# A Nanobody Against a Ribosomal L7/L12 Domain Protein

The target was the ribosomal protein L7/L12 C-terminal domain-containing protein of *Henriciella mobilis*.

Target sequence: MDVYFETIAQTPVLITLAAVALVAYWFGKASGGPAPDRAQEQADIARATRSLTANQKMQIDAAIDARRKIEAIRIMRGATGLGLKQSKEAVDARIRERDLTDKA

Starting nanobody, numbered sequentially along the chain: QVQLQESGGGLVQAGGSLRLSCAASGRTASRLNIAWFRQTPGKEREFVAAITWDDGDTLYADSVKGRLTISRGNAKNTVSLQMNVLKPDDTAVYYCAAGDGVDADEYQYWGQGTQVTVSS

Predicted structure:
Amino acid sequence: MDVYFETIAQTPVLITLAAVALVAYWFGKASGGPAPDRAQEQADIARATRSLTANQKMQIDAAIDARRKIEAIRIMRGATGLGLKQSKEAVDARIRERDLTDKA
Amino acid sequence: QVQLQESGGGLVQAGGSLRLSCAASGRTASRLNIAWFRQTPGKEREFVAAITWDDGDTLYADSVKGRLTISRGNAKNTVSLQMNVLKPDDTAVYYCAAGDGVDADEYQYWGQGTQVTVSS
């Protein structure tokens, strides 16, 4: 009884902690690429998008409606100062927001 | 109904320059924009630059801004990509494409590609 309990308390606990740490490391590595950088990136996009004027929003929306995605991205990038990837994501988000609002 | 043919690829030393050309032909190309993509083995095609056919507005990937210039070519229905200060990382097959966007799946017509090799 006592030897069995001591073995459980010392050896399996250390192995379990190492295994949990290894699993957490691999899980974090497998899913970790977007988490902190993506949250900051989304916040930067949202901040920049809030700074758009009504005229800039209208120009971006007109380009989206005309299916001129390069033009929409160019206007977004010029108006916000975002990089290409962020500007493309901002345009995609605006398309999704408009689709949900139109359906609602 | 759009046919695209790239030219101007080749071997160049790092720091050198190269000019690619894309000749577009066929019907109903007037509403499509021209872009350059590049691809290294084992990777997806990467957006490089695009130009709108009507207005000549340009859009560049962040990795190439300031080094590459897309413009209308001297010949009718051509687009040029001037590539300056080339790096070994610019080594790829360069594709001309017609469509609208920054992702490869937004482009309907593709050229066969031209190899650019930048030696260190």

Every structure and every verdict on binding here came from computation rather than measurement.

## Threonine 52 to serine, valine 102 to proline

As I read the prediction, these swaps were a loss for binding. The binder's Thr52, in CDR2, had rested on target Ile70, and its Val102, in CDR3, on target Ile73 and Lys88. The mutant could not be placed reliably. Proline may have distorted the loop, and the starting design remained the incumbent.

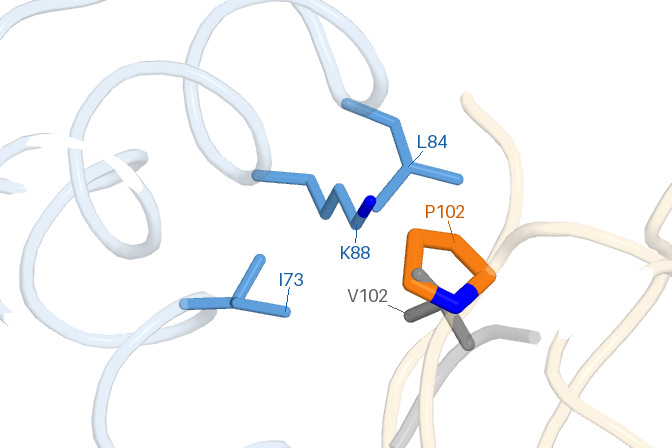
Valine 102 to proline, with the old side chain gray, the new one orange, and target Ile73, Leu84 and Lys88 blue. The close-ups each come from a single predicted structure, whose polar contacts are dashed; the text counts only contacts that most of the models share.

## Threonine 52 to isoleucine, aspartate 100 to asparagine, aspartate 103 to glycine, glutamate 106 to glycine

Set against the incumbent, this mutant was a far weaker predicted binder. In CDR3, Asp100 had hydrogen-bonded to the backbone of target Lys69 and Ile70, while Asp103 and Glu106 formed salt bridges with target Lys88 and Lys69, respectively. No dependable pose emerged, plausibly because three negative charges facing a basic surface were gone.

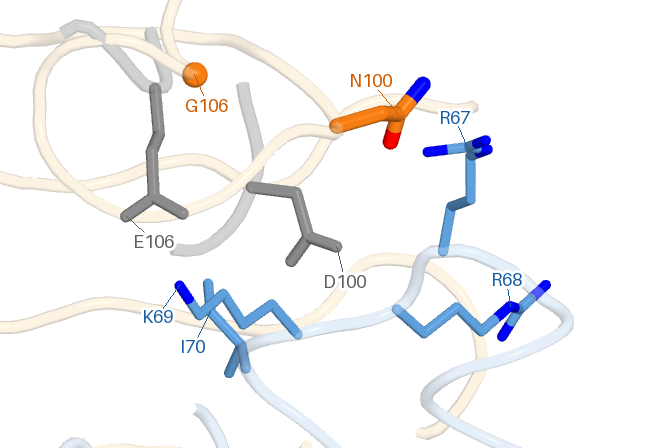
Aspartate 100 to asparagine and glutamate 106 to glycine, overlaid on the earlier pose near target Lys69 and Ile70.

## Aspartate 100 to glutamate, valine 102 to glycine

With these swaps, the nanobody was expected to bind much less readily. Its position became uncertain even though its charge was preserved. The longer glutamate may have overshot the target backbone, or the glycine may have cost packing against target Ile73 and Lys88.

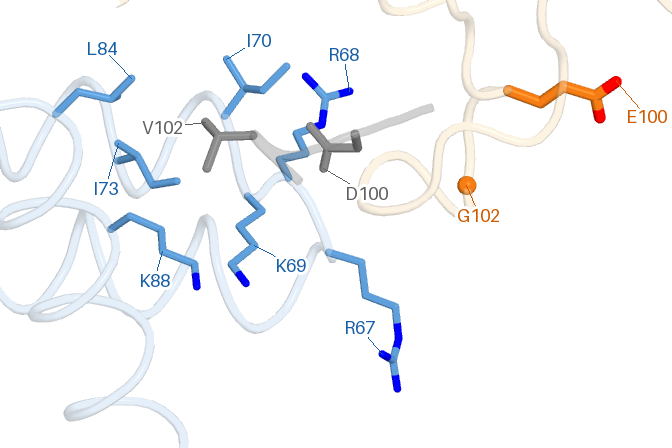
Aspartate 100 to glutamate and valine 102 to glycine, overlaid on the earlier pose near target Lys69, Ile70 and Ile73.

## Asparagine 33 to glycine, leucine 59 to glycine, aspartate 100 to leucine, glycine 101 to valine

This mutant lost a great deal of predicted affinity. Leu59 in CDR2 had nestled among target Ile70, Ile73, Arg74 and Leu84, Asn33 in CDR1 had touched that same Ile70, and binder Gly101 had only grazed the surface. No convincing complex formed, perhaps because packing was stripped away along with the hydrogen bonds of binder Asp100.

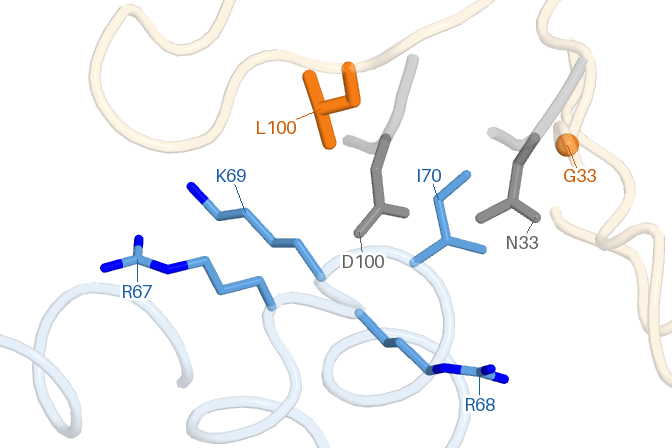
Aspartate 100 to leucine and asparagine 33 to glycine, overlaid on the earlier pose near target Lys69 and Ile70.

## Threonine 52 to serine, aspartate 57 to isoleucine

These CDR2 swaps yielded a binder modelled to grip more firmly than the incumbent, and both were carried forward. Binder Ser52 only brushed target Ile70, where threonine had packed. Binder Ile57 gave up a salt bridge to target Arg74 but lay against both that residue and target Glu71. Charged side chains have nonpolar stems, which may have suited isoleucine, though neither swap was tested alone.

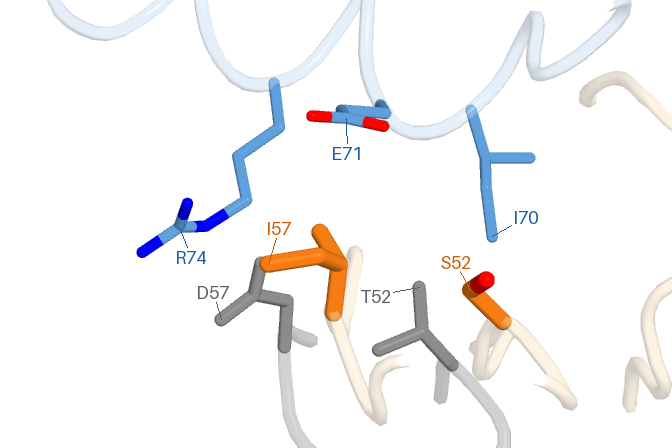
Aspartate 57 to isoleucine and threonine 52 to serine, beside target Ile70, Glu71 and Arg74.

## Threonine 28 to isoleucine, aspartate 55 to asparagine

This mutant performed better than the incumbent in the prediction and replaced it. Binder position 28 made no lasting contact before or after. In CDR2, Asp55 had paired with target Arg68 while sitting near the like charge of target Glu71, whereas neutral Asn55 skimmed both. Binder Thr58 also gained hydrogen bonds to target Arg74. These bonds and the relieved repulsion may have outweighed the lost salt bridge.

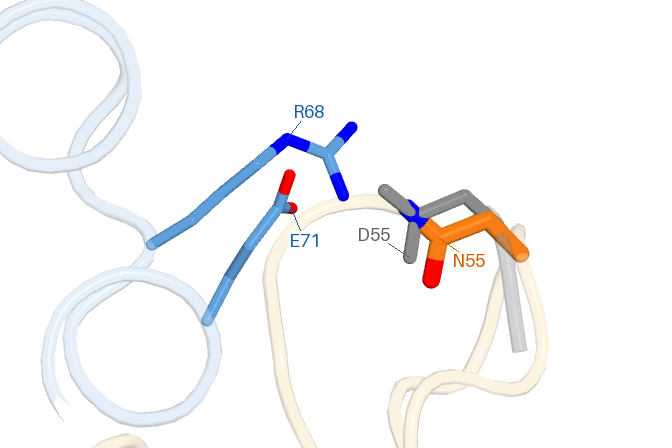
Aspartate 55 to asparagine, beside target Arg68 and Glu71.

## Asparagine 55 to glutamine, aspartate 103 to leucine

To my eye, this pair was a large loss for predicted binding. Binder Gln55 stayed as marginal as the asparagine, while binder Leu103 leaned on target Lys88 without the former salt bridge. The binder also lost the Thr58 bonds to target Arg74 and the Val102 contact with target Ile73, suggesting a wider disturbance.

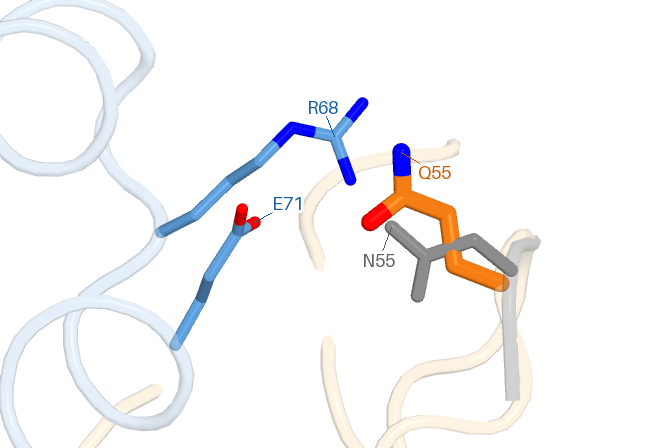
Asparagine 55 to glutamine, beside target Arg68 and Glu71.

## Asparagine 33 to tyrosine, leucine 59 to tyrosine

Compared with the incumbent, the double tyrosine mutant was computed to be a much weaker binder. Both original side chains had met target Ile70, so two aromatic rings may have crowded it. Without a trustworthy pose, this remained an inference.

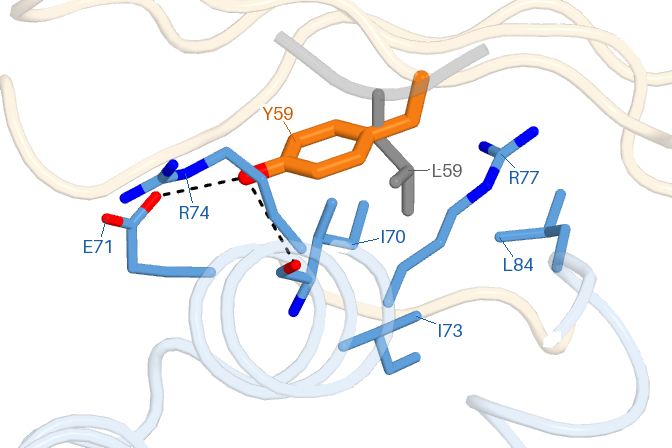
Leucine 59 to tyrosine, among target Ile70, Ile73, Arg74 and Leu84.

## Asparagine 33 to leucine, aspartate 100 to glutamine

So altered, the nanobody was predicted to bind far less readily. Its Asp100 had lain against target Arg68 and Lys69 while bonding to the adjacent backbone. A longer, neutral glutamine probably fitted poorly there, and leucine near target Ile70 brought no rescue. The new contacts were unresolved.

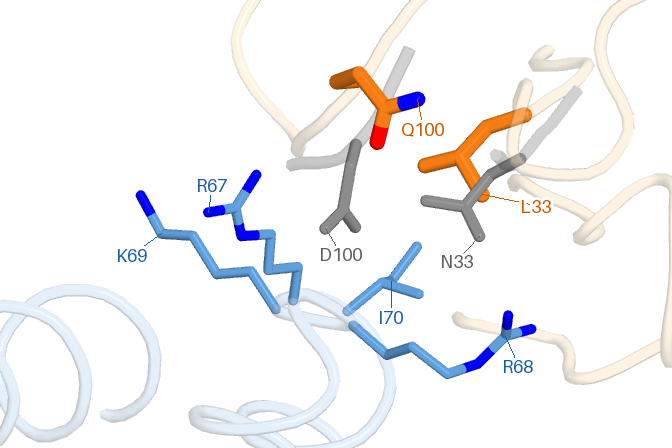
Aspartate 100 to glutamine and asparagine 33 to leucine, near target Arg68, Lys69 and Ile70.

## Arginine 31 to isoleucine, aspartate 54 to arginine, threonine 58 to isoleucine, aspartate 100 to threonine

The mutant's computed affinity fell steeply. Arg31 in CDR1 had contacted target Ala66 and Arg67, and Asp54 in CDR2 had formed a salt bridge with target Arg68. Reversing that acid's charge probably invited repulsion, while the binder's hydrogen-bonding side chains at 58 and 100 changed too. No firm pose was available to apportion blame.

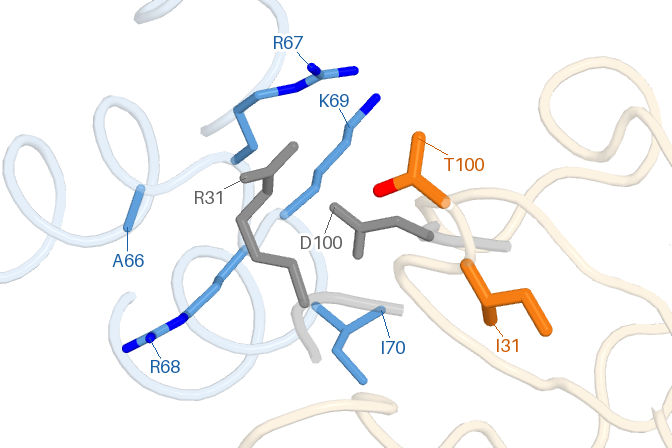
Aspartate 100 to threonine and arginine 31 to isoleucine, along target Ala66 through Ile70.

## Isoleucine 57 to proline, aspartate 100 to proline

Two prolines gave a binder expected to grip far less firmly than the incumbent. The replaced residues had supplied packing against target Glu71 and Arg74 and hydrogen bonds to the target backbone. Proline restricts the main chain and lacks a polar side chain, which may explain why the model found no settled arrangement.

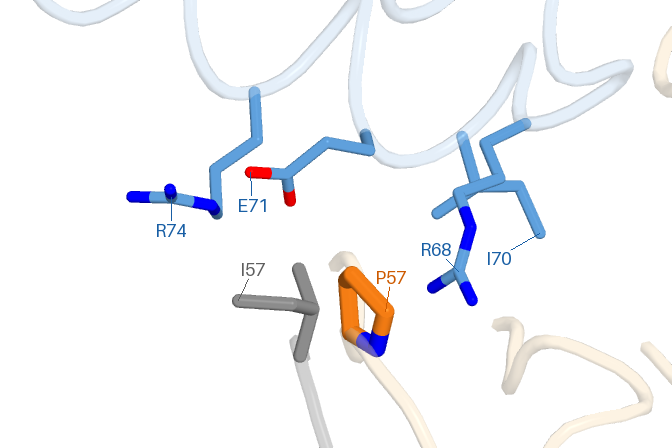
Isoleucine 57 to proline, near target Glu71 and Arg74.

## Arginine 31 to isoleucine, asparagine 33 to serine, valine 102 to serine, glutamine 108 to aspartate

Against the target, this mutant was predicted to outperform the incumbent, and all four swaps were kept. Binder Ile31 relinquished the arginine's contacts, Ser33 scarcely reached target Ile70, and Ser102 met target Leu84 instead of Ile73 and Lys88. Position 108 in CDR3 still had no steady partner.

Elsewhere, binder Leu32, Ser52 and Asn55 gained packing against target Arg67, Ile70 and Arg68, respectively. Binder Glu106 stopped packing against target Lys69 but held salt bridges to it and to target Lys88. Smaller side chains may have let the loops resettle, though no single swap could be credited.

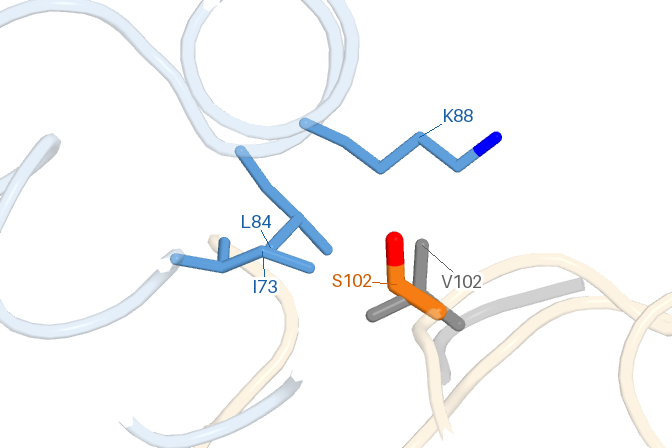
Valine 102 to serine, among target Ile73, Leu84 and Lys88.

## Aspartate 103 to glutamate, glutamate 106 to tryptophan

In my reading, these swaps were a heavy loss for modelled binding. The two CDR3 acids had together engaged target Lys69 and Lys88. Tryptophan exchanged one charge for bulk, and glutamate may have misplaced the other, but the mutant's geometry was too uncertain to tell.

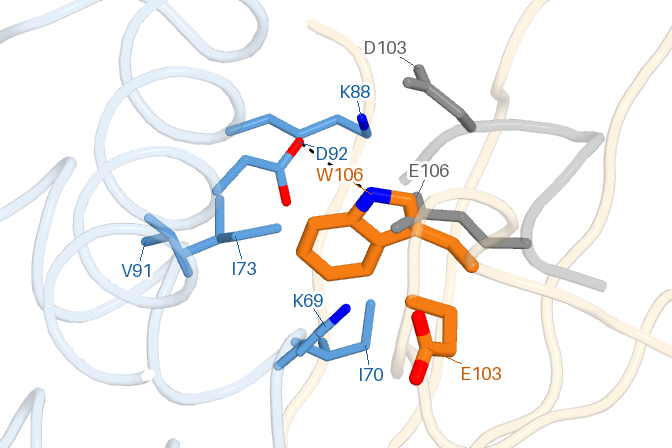
Glutamate 106 to tryptophan and aspartate 103 to glutamate, near target Lys69, Lys88 and Asp92.

## Aspartate 54 to tyrosine, glutamate 106 to aspartate

Beside the incumbent, this mutant was a far weaker binder by prediction. Binder Tyr54 found nothing to replace the salt bridge with target Arg68. Binder Asp106 paired with target Lys69 but no longer Lys88, presumably for lack of reach. Packing by binder Leu32 and Asn55 disappeared as well.

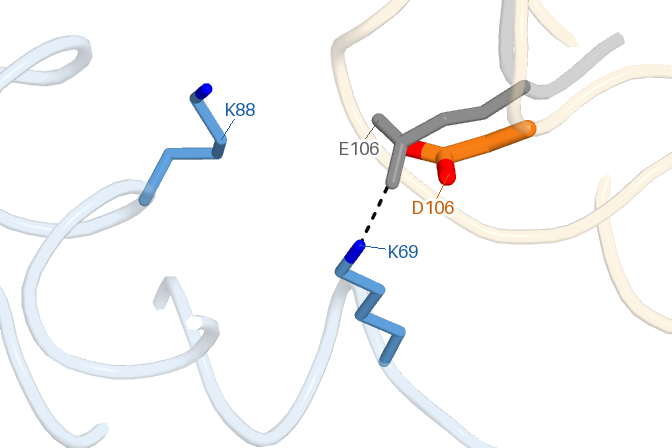
Glutamate 106 to aspartate, beside target Lys69 and Lys88.

## Aspartate 100 to threonine, glycine 101 to valine

Carrying this pair, the nanobody was computed to bind much less readily. Its Asp100 had held the target backbone, with Gly101 lightly touching target Lys69, Ile70 and Ile73. Two adjacent branched side chains may have reshaped this stretch of CDR3, now missing a carboxylate. No credible pose resulted.

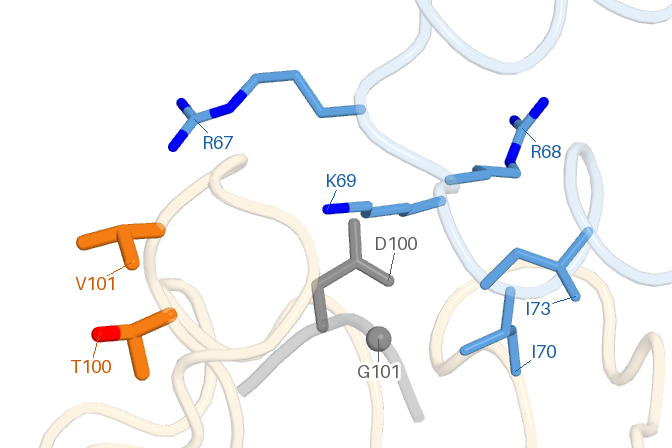
Aspartate 100 to threonine and glycine 101 to valine, overlaid on the earlier pose near target Lys69, Ile70 and Ile73.

## Leucine 59 to arginine, serine 102 to threonine

These swaps produced a far looser predicted grip than the incumbent's. Both original residues had touched target Leu84, and their replacements could not be located with confidence. Arginine probably suited neither the hydrophobic patch nor the nearby target Arg74, although threonine's extra methyl group may also have mattered.

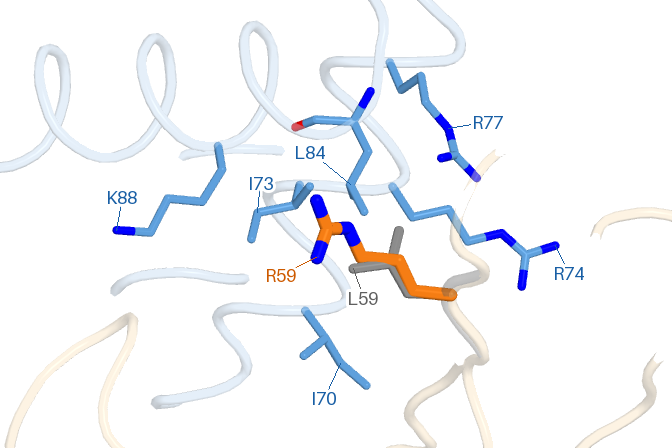
Leucine 59 to arginine, overlaid on the earlier pose among target Ile70, Ile73, Arg74 and Leu84.

## What the target wants from a binder

The best design carried Ile28, Ile31, Ser33, Ser52, Asn55, Ile57, Ser102 and Asp108. Its interface was confidently modelled, and its predicted binding was far better than the starting nanobody's.

Final sequence: QVQLQESGGGLVQAGGSLRLSCAASGRIASILSIAWFRQTPGKEREFVAAISWDNGITLYADSVKGRLTISRGNAKNTVSLQMNVLKPDDTAVYYCAAGDGSDADEYDYWGQGTQVTVSS

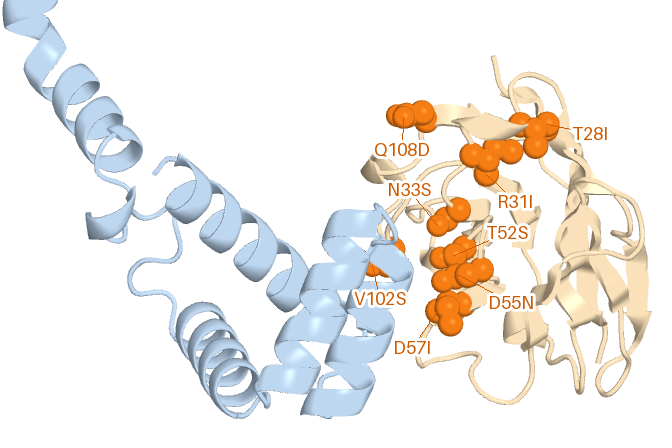
The final complex, with the target pale blue, the binder pale orange and the side chains that differ from the start as orange spheres.

The predictions favored hydrophobic packing flanked by well-placed acids. Binder Leu59, helped by Phe47, Ala50, Ser52 and Ser102, covered the patch formed by target Ile70, Ile73 and Leu84. Binder Asp100 bonded to the backbone of target Lys69 and Ile70. Salt bridges ran from binder Asp54 to target Arg68, from framework Asp62 to target Arg77, and from binder Asp103 and Glu106 to the target's Lys88 and Lys69.

Near target Glu71, the predictions preferred the binder's neutral Asn55 and Ile57 to acids, with its Thr58 bonding to target Arg74. Small serines were accommodated at binder positions 33, 52 and 102.

They disfavored every mutant that replaced binder Asp54, Leu59, Asp100, Asp103 or Glu106, even with an acid of different length, and those with loop prolines, valine at 101 or bulk at 33. Because swaps always came in groups, these preferences for individual positions remain inferences.